Designing a minibinder against a nuclear transport factor 2 family protein

The target is a nuclear transport factor 2 family protein from Aurantimonas sp. CSK15Z-1.

Target sequence: MSDIEFAVRRFVEAFNASDWSGLAGLLAEDVAYDPAGGERLIGRQAVHEHLALQARKGRRTLEDLAVFRTEDAPRAALECTLRLDAAPDGARTRRAAALFFDIDDGWISRITAYERPAG

Starting binder sequence: MKRRIKSASKEELRELLEEVVEEFRFKPEGGKFYVIVGNIYYEVSQSVAYELFYEYVKLRFARR

Predicted complex (target, then binder):
Amino acid sequence: MSDIEFAVRRFVEAFNASDWSGLAGLLAEDVAYDPAGGERLIGRQAVHEHLALQARKGRRTLEDLAVFRTEDAPRAALECTLRLDAAPDGARTRRAAALFFDIDDGWISRITAYERPAG
Amino acid sequence: MKRRIKSASKEELRELLEEVVEEFRFKPEGGKFYVIVGNIYYEVSQSVAYELFYEYVKLRFARR
Repeated sequence: MSDIEFAVRRFVEAFNASDWSGLAGLLAEDVAYDPAGGERLIGRQAVHEHLALQARKGRRTLEDLAVFRTEDAPRAALECTLRLDAAPDGARTRRAAALFFDIDDGWISRITAYERPAG
Repeated sequence: MKRRIKSASKEELRELLEEVVEEFRFKPEGGKFYVIVGNIYYEVSQSVAYELFYEYVKLRFARR
């Protein structure tokens, strides 16, 4: 497993464990995060707070993982399914999702997230 | 039906992607990378899979 692939899988592990502190520790101090909807976030703390706030709306889990990387640049793509378990009644939605990662000196420096629009 | 494994250039797959984007799937399996179109598996390098997936996302996840 490459260092690039390993970084992505650690990100997913932290995300699925709702370990926002551990996840932030994988990010460059000045990370740029473009969520699927909304404005760009800059910095570890902004990403941490955003993910924690999103978690209050329901548990989000990344499933069906496929990881791809480039050979000549420190970039990776994650194809996955985003599962949201919302509301006390266990309402669940699943959407195709893609995340693109730039890695600088072993830290994730850029994340761009996409979700397939609802039908 | 038995999967069919073929080869194609990145350029050929990119042209096909523009034509039938909704039929594309991407699968790493057994240390190899496949771009799947319908029931045909095209074995590609990981870098080619990355490039095609990026374009797939731009087409499929972006509204027309």

All structures and binding outcomes here come from computed predictions, not measurements.

Q: Is Y50D, in the binder's second helix, expected to increase affinity for the target?

A: No; a large decrease is expected. Y50 lies against target F68, R69, T70, R75, A76, A77 and F100, while the aspartate version cannot be placed reliably on the target. A short, charged side chain probably cannot cover this partly nonpolar patch as a ring does. The starting binder remains the working design.

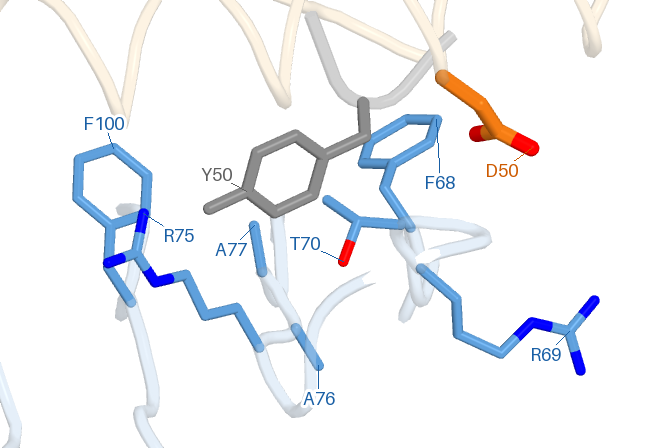
Y50D beside target F68, R69, T70, R75, A76, A77 and F100, with the old side chain gray, the new one orange and target residues blue. Each close-up shows one of several predicted models, with close polar atoms joined by dashes; a bond that most other predictions lack is treated as absent in the text.

Q: Could F26H, Y50F and R63G give the binder a tighter hold?

A: No, a looser hold is predicted. H26, on the second strand, still meets target F68, and F50 keeps the tyrosine's neighbours. Loop residue 63 goes from no steady contact to grazing target Y114. Binder P28 loses target F68, although binder Y56 and R64 gain contacts. No single substitution can be blamed, and none is kept.

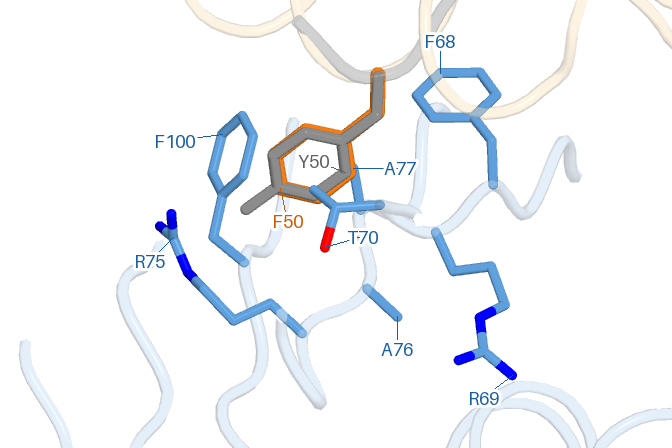
Y50F beside target F68, R69, T70, R75, A76, A77 and F100.

Q: What verdict would you give R60K, in the second helix?

A: Unfavourable; predicted binding goes down. Arginine and lysine both rest against target R116, putting positive charges close together. The contacts do not explain why lysine fares worse, and R60 stays.

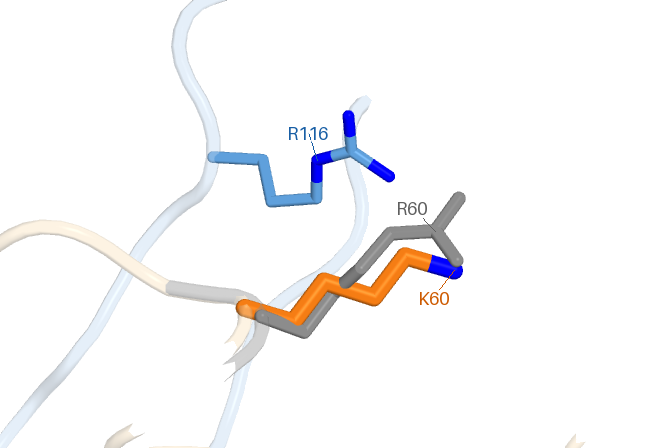
R60K beside target R116.

Q: Is the pair F53Y and F61N harmful or helpful?

A: Very harmful, the prediction suggests. In the second helix, F53 touches target F68, A77, E79, A98 and F100, while F61 covers target A96 to A98 and Y114 to R116. No dependable binding arrangement emerges afterwards. Both substitutions bring polar groups to largely nonpolar contacts, so either could be responsible. Both are dropped.

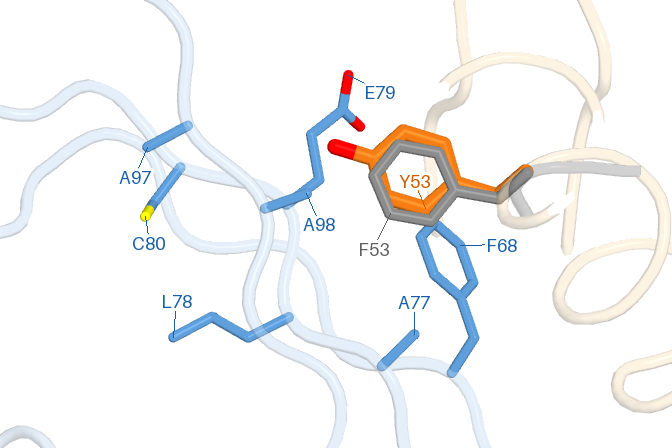
F53Y, with the variant laid onto the earlier pose, near target F68, A77, E79 and A98.

Q: Is Y54F expected to raise the binder's affinity?

A: No; a decrease is expected. Either ring at this second-helix position leans on target F100. Only a hydroxyl is removed, and the contacts do not reveal why that matters. The working design is unchanged.

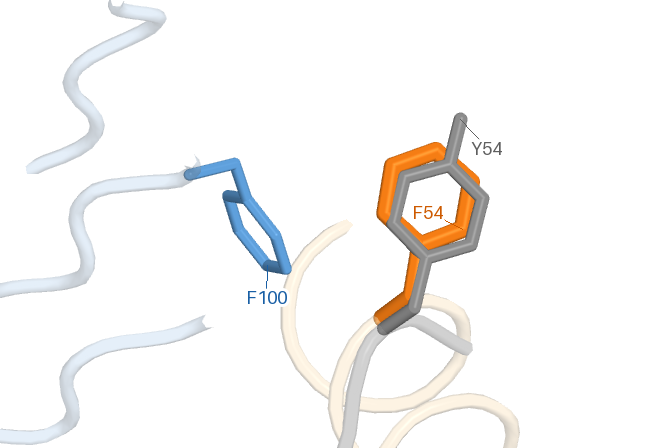
Y54F beside target F100.

Q: Could F33M with V57I tighten the hold on the target?

A: No, the modelled hold is much looser. F33, on the third strand, meets target F68, and V57, in the second helix, sits against target A98, F100 and Y114. The new design has no trustworthy placement. Losing the ring or crowding the valine's site could explain this, though both new residues are nonpolar. Neither is retained.

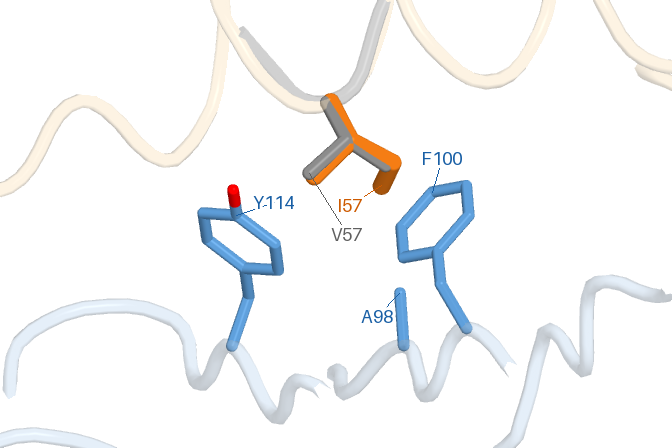
V57I beside target A98, F100 and Y114.

Q: How would you judge F53L for binding?

A: Favourable; predicted binding goes up. Leucine keeps target F68, E79 and F100 but gives up A77 and A98. Binder F26 gains target E79, while binder V57 loses target A98. A smaller nonpolar side chain may let the helix settle more comfortably, even though it touches less of the target. F53L enters the working design.

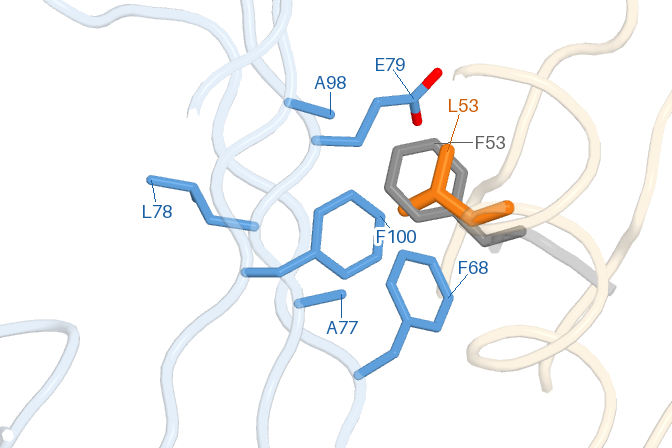
F53L among target F68, A77, L78, E79, A98 and F100.

Q: Do Q46K and Y50F together harm or help?

A: They apparently do great harm to predicted binding. Q46, in the second helix, touches target F68 and R69 and hydrogen-bonds to the R69 backbone. With both substitutions, the binder's position becomes uncertain. Lysine may lose that bond while bringing positive charge near an arginine, but Y50 also loses its hydroxyl, so the cause is unresolved. Both are discarded.

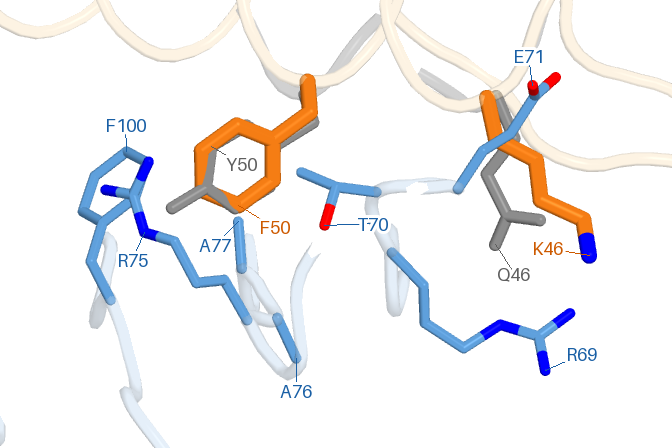
Y50F and Q46K near target R69, T70, E71, R75, A76, A77 and F100.

Q: Are L59R and A62G expected to increase affinity?

A: Yes, an increase is expected. Position 59, in the second helix, has no steady target contact before or after. A62, in the following loop, brushes target E115 and P117, and glycine loses even that. The contacts do not account for the gain, though a more polar surface or a more flexible tail might. Both join the working design.

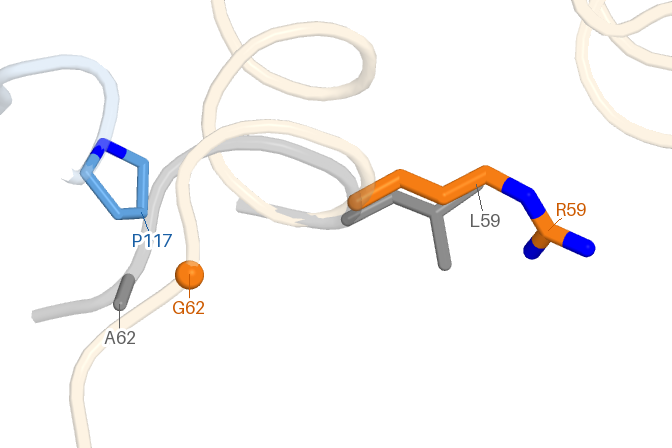
A62G and L59R, shown with target P117.

Q: Could P28I, Y50F and Y54F produce a tighter hold?

A: No, a far looser hold is predicted. P28, on the second strand, rests on target A66 and F68. Y50 covers the patch around target A77, and Y54 now touches target F100 and Y114. The altered binder finds no convincing fit. Y54F was unfavourable alone in the starting binder and may contribute, but the effects cannot be separated. None is carried forward.

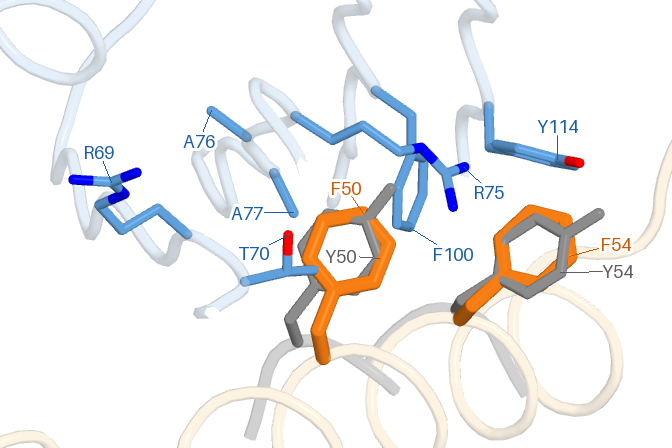
Y50F and Y54F near target R75, A76, A77, F100 and Y114.

Q: What is your verdict on E23S, Y54E and G62E?

A: Unfavourable; computed binding falls. Loop residue 23 trades a salt bridge with target R116 for a hydrogen bond. E54 keeps target F100 but loses Y114. Position 62, previously without steady contact, forms a backbone hydrogen bond with target E115. That bond perhaps fails to offset the other changes, and the working design stands.

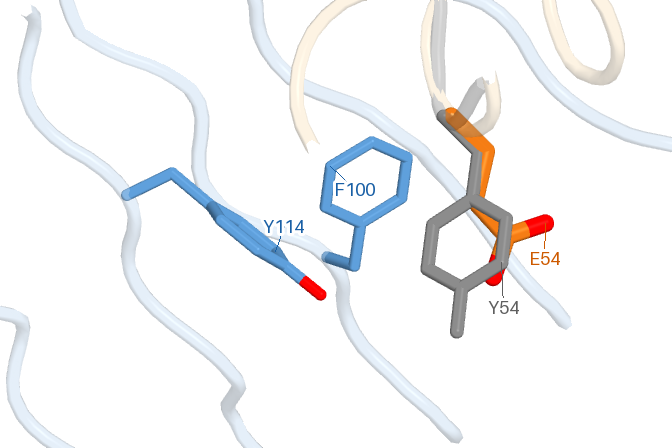
Y54E beside target F100 and Y114.

Q: Is the combination of E23L, V48T and Y54K harmful or helpful?

A: Neither, apparently; predicted binding is about the same. L23 loses the salt bridge to target R116, binder Y56 loses its hydrogen bond to that residue, and binder R60 comes close to its like charge. Position 48, in the second helix, makes no steady contact either way. K54 keeps target F100 but not Y114. These losses may be minor or may be offset. The substitutions are not adopted.

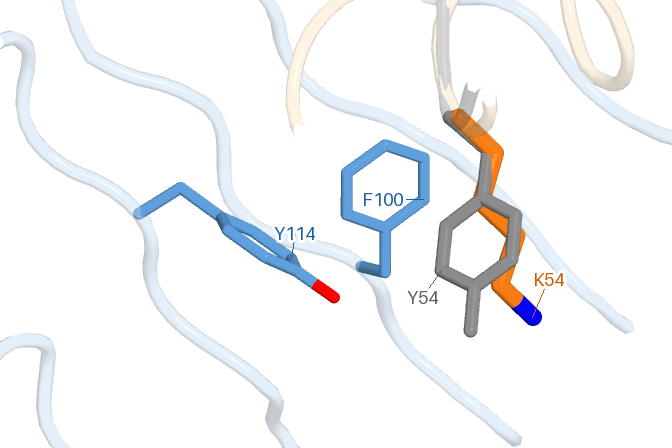
Y54K beside target F100 and Y114.

Q: Should P28V, L53P and V57A be expected to increase affinity?

A: No; a large decrease is expected. The original residues touch target A66 and F68, F68, E79 and F100, and F100 and Y114, respectively. Their replacements yield no reliable complex. Proline probably disrupts the second helix, and alanine offers the target's rings less surface, but neither effect is isolated. All are left behind.

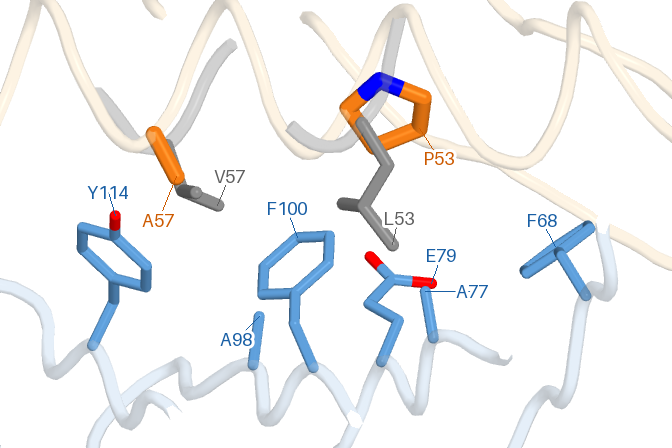
L53P and V57A, with the variant laid onto the earlier pose, near target F68, E79, F100 and Y114.

Q: Could F26E, K58F and R63H make the binder hold more tightly?

A: No, a much looser hold is modelled. F26 touches target F68 and E79, and K58, in the second helix, touches target Y114. R63 now also meets Y114 and hydrogen-bonds to the target backbone at D34, P35 and A113. The variant's placement is unreliable. Glutamate may be repelled by target E79, and histidine may be too short for the arginine's bonds. The working design stays.

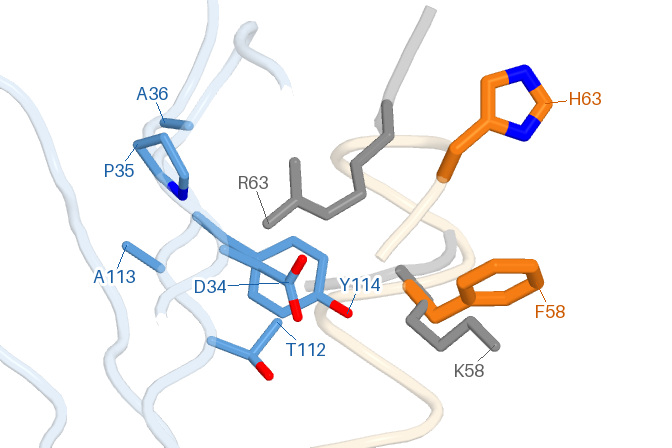
R63H and K58F near target D34, P35, A113 and Y114.

Q: What verdict would you give F33L, V57W and F61R?

A: Strongly unfavourable; predicted binding drops sharply. L33 still meets target F68. W57 keeps target F100 and Y114 and spreads over A96 to A98, E115 and R116, largely F61's former ground. R61 keeps target Y114 and hydrogen-bonds to the backbone of target P35 and A113. The binder shifts, with its P28 leaving target A66 and F68 and its F26 leaving target E79. The bulky tryptophan may force this movement. None is kept.

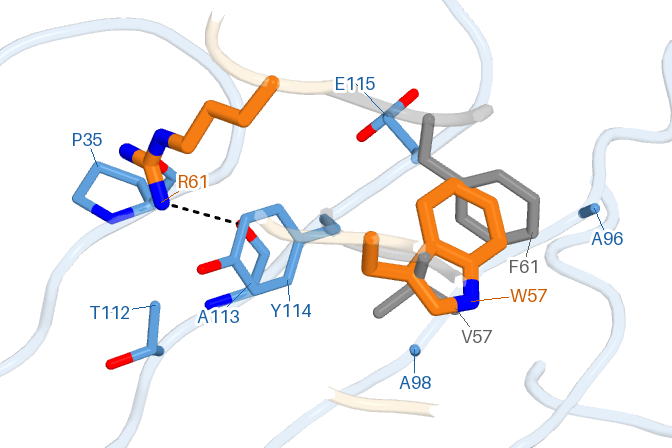
F61R and V57W, with the old binder laid onto the new pose, near target P35, A96, A98, A113 and Y114.

Q: Are K10F, E51H and Y54K harmful or helpful together?

A: Helpful, going by the prediction. Position 10, in the first helix, makes no steady target contact with either residue. Position 51, in the second, goes from none to skimming target T70. K54 keeps target F100 and loses Y114. These contacts do not explain the gain, and Y54K also appeared in a neutral combination, so it cannot take the credit alone. All three enter the working design.

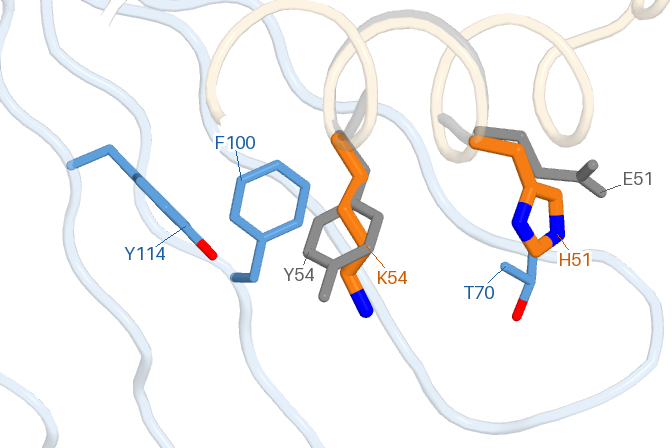
Y54K and E51H near target T70, F100 and Y114.

The best design overall carries K10F, E51H, F53L, Y54K, L59R and A62G. It is predicted to bind far better than the starting binder, with a confidently modelled interface.

Final binder sequence: MKRRIKSASFEELRELLEEVVEEFRFKPEGGKFYVIVGNIYYEVSQSVAYHLLKEYVKRRFGRR

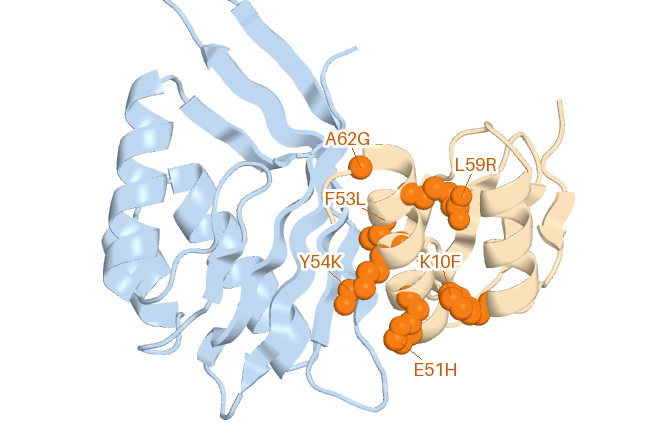
The final complex, with the target pale blue, the binder pale orange and side chains that differ from the start as orange spheres.

The predictions favour mainly nonpolar coverage of the target's strands. Binder F26, P28, F33 and A49 gather around target F68, and binder Q46 bonds to the backbone of target R69. Binder Y50 covers target T70, R75 to A77 and F100; aspartate there is strongly disfavoured, and phenylalanine appears only in losing combinations. Leucine is preferred to phenylalanine at binder position 53, against target E79 and F100. The compact binder V57 meets target F100 and Y114, and the aromatic binder F61 spans target A96, A97 and Y114 to R116.

At the edges, binder position 54 accepts tyrosine or, in combination, lysine, while phenylalanine fares worse. Arginine is preferred to lysine at binder position 60. Binder E23 and Y56 make polar contacts with target R116, though these seem dispensable in at least one combination.

The predictions argue against charged or polar replacements for the central rings, proline in the binding helix, and resizing binder V57, although much of that evidence comes from combined substitutions. They also leave room for gains at positions with little direct target contact.